# Shaping a minibinder against Psychromonas acylphosphatase

The target is acylphosphatase from Psychromonas, a small enzyme that hydrolyzes acyl phosphates.

Target sequence: MDNIGCKVIVSGIVQAVGFRYFTCREARLHYVMGHAKNLQCGDVEVVMYGPREQIAKMLKWLEKGPKTARVTGITVSEIPYQKTNDFIAC

Starting binder, 87 residues: NRLERLLRRALRIIRRLIRRGRHVRKVRRLRNRARNALRVVEEAEDEEEIFPIKDAAFEIIDYIDENPEIAPREARRIKRLIRRIIQ

Structure prediction before any mutation:
């Protein structure tokens, strides 16, 4: 199983819409670890660690996010894998 | 809806802060979070969607705490209203 790290910057109407809560739920369904963090600029940073196939599923979901959000774009970059034990909102 | 009324009251205070003209960019970001939270409440199909609503309320409180230069008296009033959503 090939584990990777992935950093996503999510833009749009994505803060105070439950985005971090729903991202945590989705990540746990796919056994993806990491975090979702509000940025001062209004974006959300989503860092993910896990199998490449599961991260691909997360990326597809993040393009739209939950129905309460309006995602206008994502910026994706690969980062070094880190073993973590949970997915958290921070 | 009780949650809508709490958020609309908070928004009235925030709009007065915008008219005051101090820290306007930061106060507009606070307004945006409160507006977003109101939309979540308005679009909720039932009250079992409480966790996304509480998460949004915590984000409003966190923003106020991270930006203490925003009018402390009005900030305390806003936090009191928002805490009622969490409780």

The site comprises the target's loop from Gln15 to Gly18, the following helix bearing Arg20, Tyr21 and Phe22, and neighboring residues including Asn38, Gln40, Lys67 and Thr68. The binder faces it with helices 2 and 3.

All structures here, and all verdicts on binding, come from computer predictions of the interface rather than from measurements. Each step changes the baseline, meaning the best binder so far. Target residues are always identified as such, and all others belong to the binder.

## Around the target's Gln15 and Ala16

Step 1, Arg33Ser/Glu43Tyr, comes out behind the starting design in the prediction. On helix 2, Arg33 hydrogen-bonds to target Gln15 and rests against target Ala16, while Glu43 only grazes target Lys67. The variant cannot be placed reliably on the target. Serine may be too short to cover the loop, but either change could be responsible.

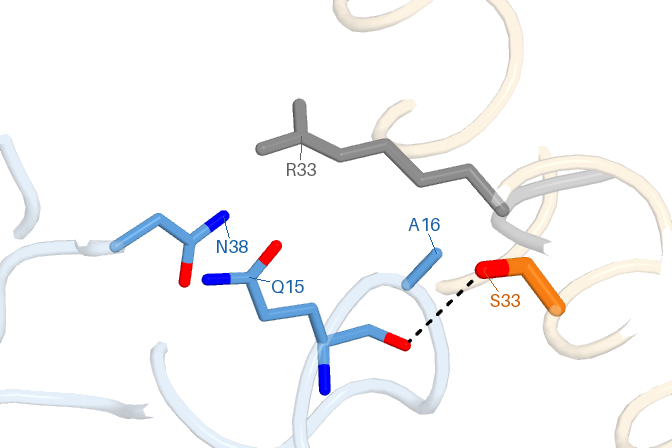
Arg33Ser near target Gln15, Ala16 and Asn38, with the old side chain gray, the new one orange and target residues blue. Only one of the repeated predictions is pictured each time, with dashes for its possible hydrogen bonds; the text follows the consensus of the predictions, so the two can differ.

In step 2, Glu59Tyr is predicted to destabilize the complex. From helix 3, Glu59 forms a salt bridge with target Arg20 and hydrogen bonds to target Asn38 and the backbone of target Ala16. No dependable arrangement emerges with tyrosine, whose bulky ring probably fits poorly among these polar partners.

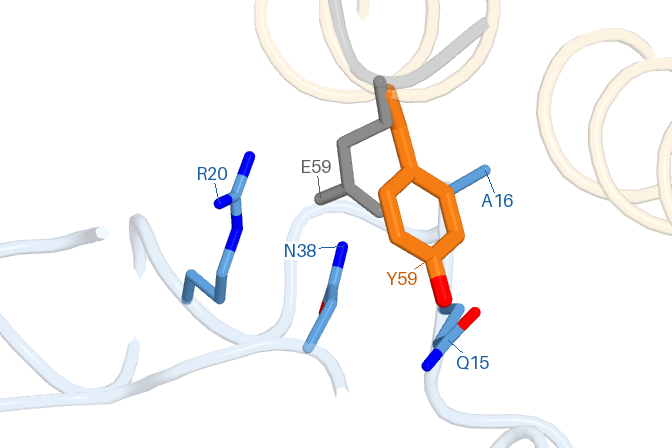
Glu59Tyr laid onto the earlier design's pose, with target Gln15, Ala16, Arg20 and Asn38.

Step 3, Ala37Ser, is predicted to stabilize the complex greatly and becomes the baseline. Ala37, on helix 2, shares a backbone-to-backbone hydrogen bond with target Ala16. Serine also bonds to that backbone, and offers a hydroxyl with little extra bulk. Elsewhere, Glu48 gains contact with target Phe22 and a salt bridge to target Arg25, Glu49 meets target Thr68, and Asn36 loses its packing against target Ala16. The benefit may therefore reflect a resettling of the whole binder.

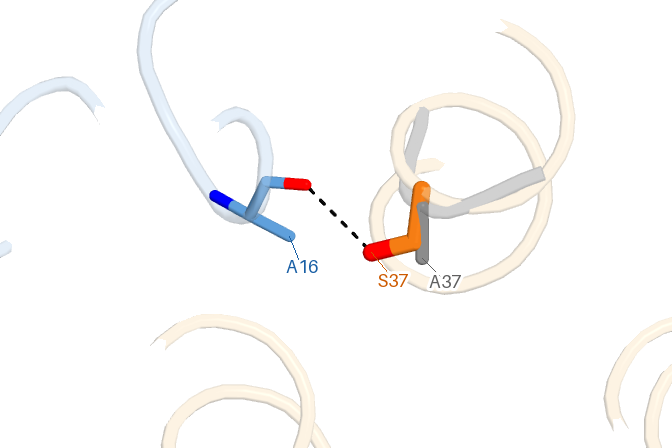
Ala37Ser beside target Ala16.

## The target's loop and the start of its helix

With Asn36Val/Asp55Trp, step 4 falls far behind in the prediction. Asn36, on helix 2, lies against target Ile13 and Val17 and hydrogen-bonds to the backbone of target Gln15. Asp55, on helix 3, only brushes target Arg20 and Tyr21. The variant's placement is uncertain. Valine's side chain cannot hydrogen-bond and tryptophan may crowd the target helix, so both are suspects.

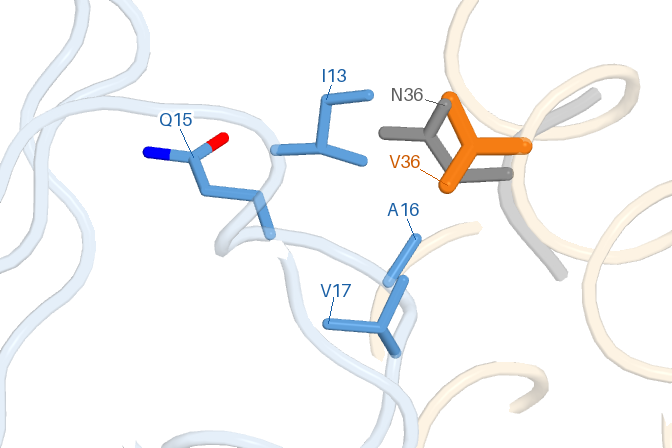
Asn36Val with target Ile13, Gln15, Ala16 and Val17.

Step 5 makes Asp55Tyr/Glu66His on helix 3 and is predicted to destabilize the complex severely. The baseline has Asp55 near target Arg20 and Glu66 hydrogen-bonded to target Gln40, whereas the variant has no trustworthy pose. Trading an acid for a large ring beside that arginine is plausibly costly, although neither change is tested alone.

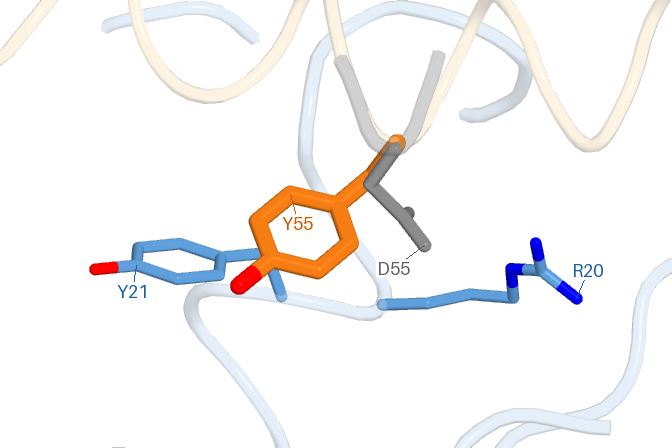
Asp55Tyr laid onto the earlier design's pose, with target Arg20 and Tyr21.

Asn36Arg/Ser37Val, in step 6, comes out far behind in the prediction. Both original residues hydrogen-bond to the backbone of the target loop, and the new contacts cannot be modelled with confidence. A long arginine may not fit where the compact asparagine does, but this step cannot separate its effect from valine's.

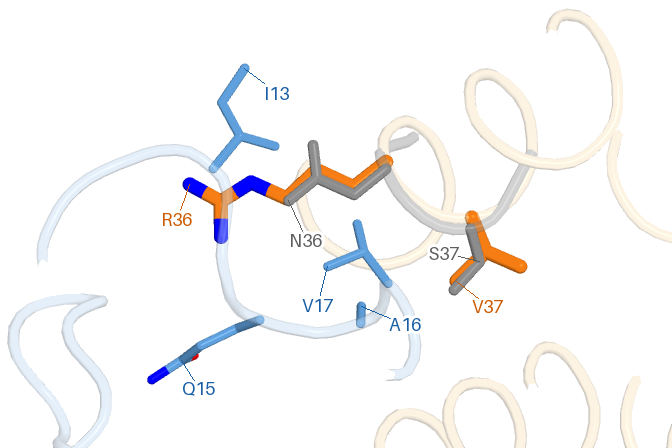
Asn36Arg/Ser37Val with target Ile13, Gln15, Ala16 and Val17.

Step 7, Arg33Phe, leaves predicted stability about the same and is not kept. The ring lies against target Gln15 and Ala16, giving up arginine's hydrogen bond. Meanwhile Arg29 gains hydrogen bonds to target Gln15 and the backbone of target Leu39, and Arg39 gains one to the backbone of target Thr68, though Pro52 leaves target Gly18. Nonpolar contact seems an adequate substitute at position 33.

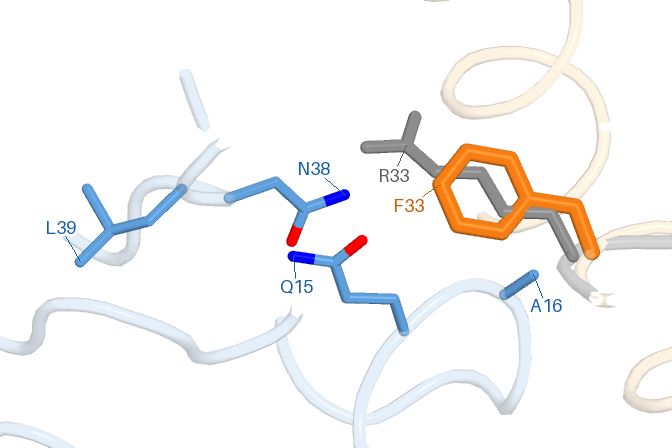
Arg33Phe with target Gln15, Ala16, Asn38 and Leu39.

## Helix 3 against the target's Arg20, Tyr21 and Phe22

In step 8, Glu49Tyr/Pro52Trp is predicted to destabilize the complex. Tyr49 still meets target Thr68 but loses glutamate's salt bridge to target Lys67. Trp52 keeps proline's contacts with target Gly18, Tyr21 and Phe22 and adds target Val17. However, Glu45 loses its own bridge to target Lys67, and Glu48 leaves target Phe22. The larger rings may disturb their neighbors more than they add in packing.

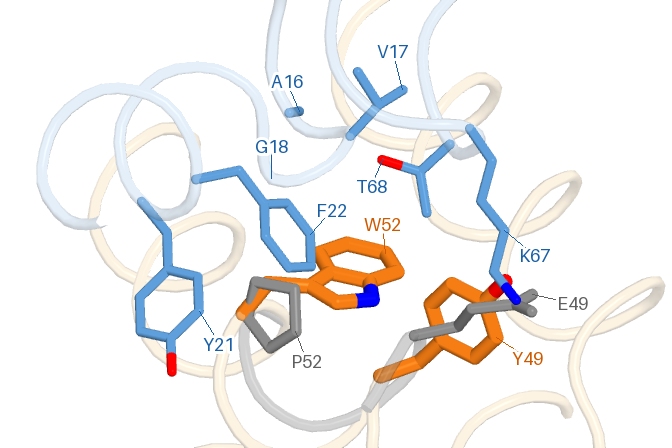
Glu49Tyr/Pro52Trp with target residues including Val17, Tyr21, Phe22, Lys67 and Thr68.

Step 9, Glu49Met/Glu59Ser, comes out far ahead in the prediction, and both changes enter the baseline. Position 49 leaves target Lys67 and Thr68 for target Phe22, whose ring suits a flexible, nonpolar methionine. Ser59 exchanges the salt bridge with target Arg20 for a hydrogen bond, while still touching target Ala16 and bonding to target Asn38.

Around them, Asp55 settles against target Gly18 and Arg20, and Arg39 bonds to the backbone of target Thr68. Links from Asn36, Glu45 and Glu48 to target Gln15, Lys67 and Phe22, respectively, are lost. Better packing could explain the gain, but the credit cannot be divided between the changes.

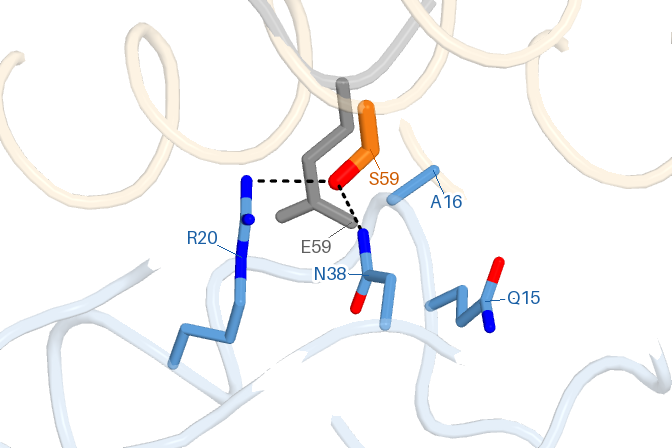
Glu59Ser with target Gln15, Ala16, Arg20 and Asn38.

## The center of the interface

Arg33Leu/Ser37Val, in step 10, is predicted to stabilize the complex and is carried forward. Leu33 covers target Gln15 and Ala16 without arginine's hydrogen bond. Val37 presses against target Ala16 and bonds to it backbone to backbone. Asn36 recovers its bond to the backbone of target Gln15, and Asp55 adds a backbone hydrogen bond to target Arg20. Together, the changes probably give target Ala16 a snugger nonpolar surrounding. Valine's acceptance here also points toward Arg36 as the problem in step 6, although the baseline differs.

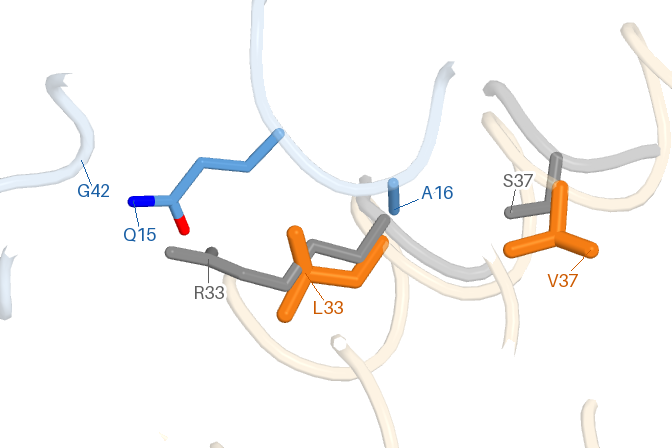
Arg33Leu/Ser37Val with target Gln15, Ala16 and Gly42.

Step 11, Asp55Asn, lands behind in the prediction. In this baseline, Asp55 forms a salt bridge with target Arg20 and a hydrogen bond to the backbone of target Tyr21. Asparagine loses both, though it still touches that tyrosine, and Asp62 also loses its bridge to target Arg20. Because the two side chains are nearly the same size, the negative charge is probably what matters.

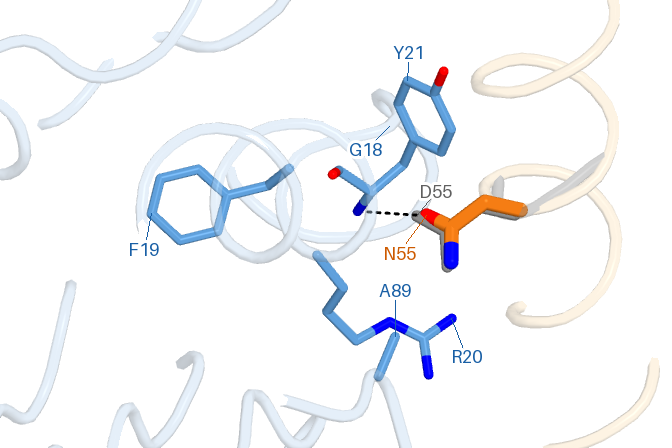
Asp55Asn with target Gly18, Phe19, Arg20, Tyr21 and Ala89.

## The rim and the target's loop backbones

In step 12, Arg29Asn/Glu66Lys comes out about level in the prediction, so the baseline stands. Arg29, on helix 2, hydrogen-bonds to target Gln15 and the backbone of target Gln40, whereas the shorter asparagine holds no lasting contact. Position 66 only skims the target with either charge. A new bond from Asn67 to target Gln40 may offset the loss.

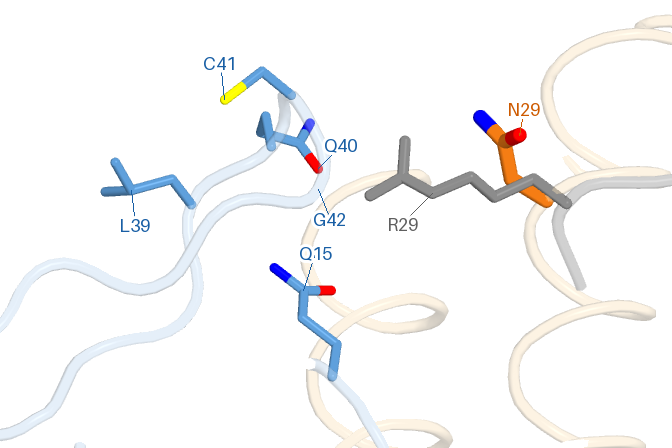
Arg29Asn with target Gln15, Leu39, Gln40, Cys41 and Gly42.

Step 13, Glu45Gln, makes little difference to predicted stability and is set aside. This loop glutamate scarcely reaches target Lys67, and glutamine makes no persistent contact, so there is apparently little to lose.

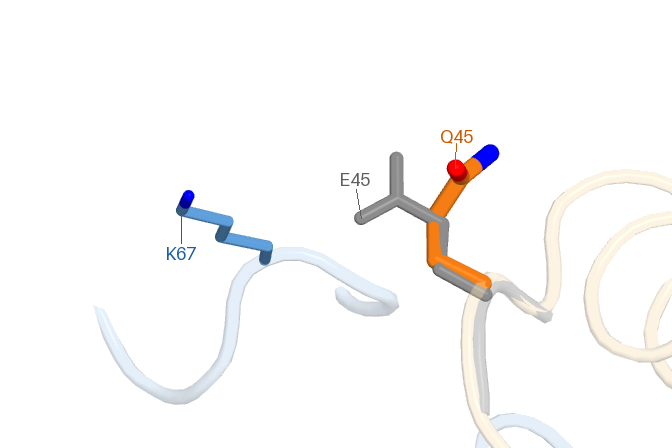
Glu45Gln near target Lys67.

Step 14 brings Arg29Glu/Ala56Ser, which is predicted to destabilize the complex. Glu29 loses arginine's hydrogen bonds. On helix 3, Ala56 nestles against target Ala16 and Val17. Serine gives up packing against the latter but bonds to the target backbone from Ala16 to Gly18. Those bonds may not repay the cost of stripping water from a hydroxyl, or the charge reversal at position 29 may be responsible.

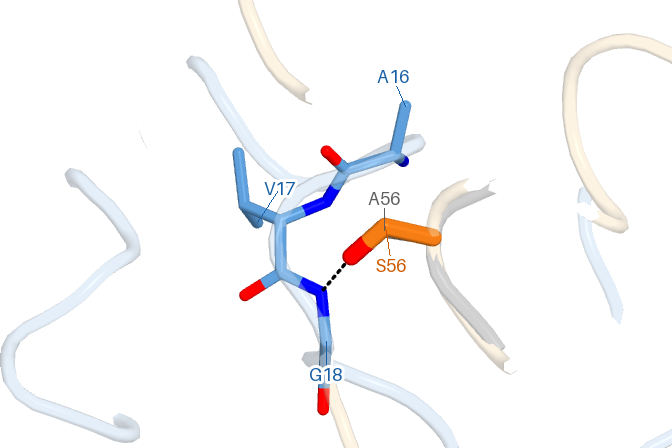
Ala56Ser with target Ala16, Val17 and Gly18.

With Asn36Leu/Arg39Thr, step 15 comes out far behind in the prediction. The original residues tie helix 2 to the backbones of target Gln15 and Thr68, and the variant finds no convincing placement. Leucine lacks asparagine's amide, and threonine lacks arginine's reach. Every replacement of Asn36 so far accompanies a large predicted loss, though always alongside another change.

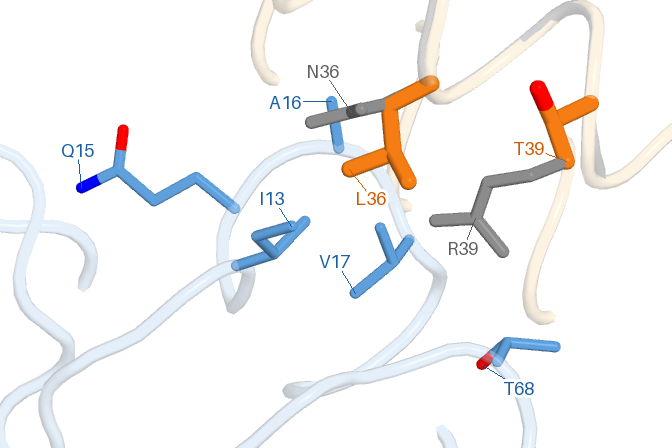
Asn36Leu/Arg39Thr laid onto the earlier design's pose, with target Ile13, Gln15, Ala16, Val17 and Thr68.

Step 16, Arg31Met, is roughly neutral in the prediction and is not adopted. Neither side chain at this helix 2 position engages the target steadily, which likely explains the result.

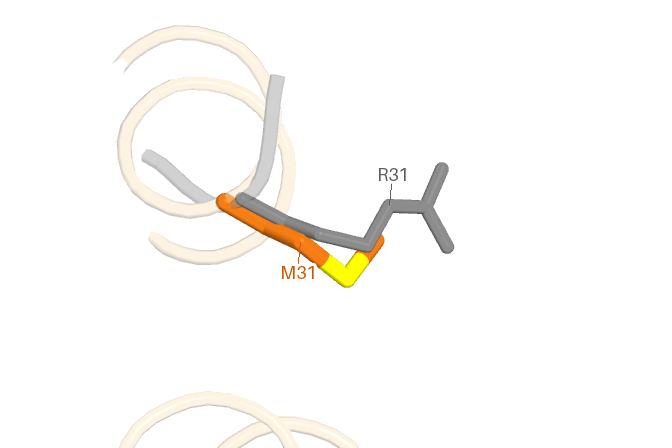
Arg31Met, with no target residue close enough to be drawn.

## The whole interface

The best design is the baseline from step 10, which differs from the start by Arg33Leu/Ala37Val/Glu49Met/Glu59Ser. It comes out far ahead of the start in the prediction, with a confidently modelled interface.

Final sequence: NRLERLLRRALRIIRRLIRRGRHVRKVRRLRNLARNVLRVVEEAEDEEMIFPIKDAAFSIIDYIDENPEIAPREARRIKRLIRRIIQ

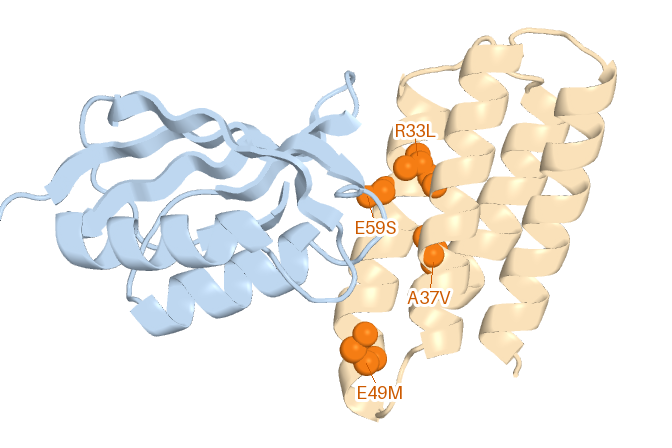
The final complex, with the target pale blue, the binder pale orange and side chains that differ from the start as orange spheres.

On helix 2, the predictions favor nonpolar cover for the target's Gln15 to Val17 stretch, supplied by Leu33, Val37 and Val40, with Asn36 and Arg39 hydrogen-bonding to the target backbone. On helix 3, they favor Met49, Phe51 and Pro52 against target Tyr21 and Phe22, and a small nonpolar Ala56 against the loop. Beside target Arg20, they favor an acid at 55, accompanied by Asp62, and a small polar residue at 59. Several of these preferences rest on paired changes or on contacts alone.

The predictions argue against neutralizing Asp55 or placing tyrosine at 59. Less directly, they also discourage replacing Asn36 or putting large aromatic rings at 49, 52 or 55. Positions 31 and 45 appear largely indifferent to the single changes tried there.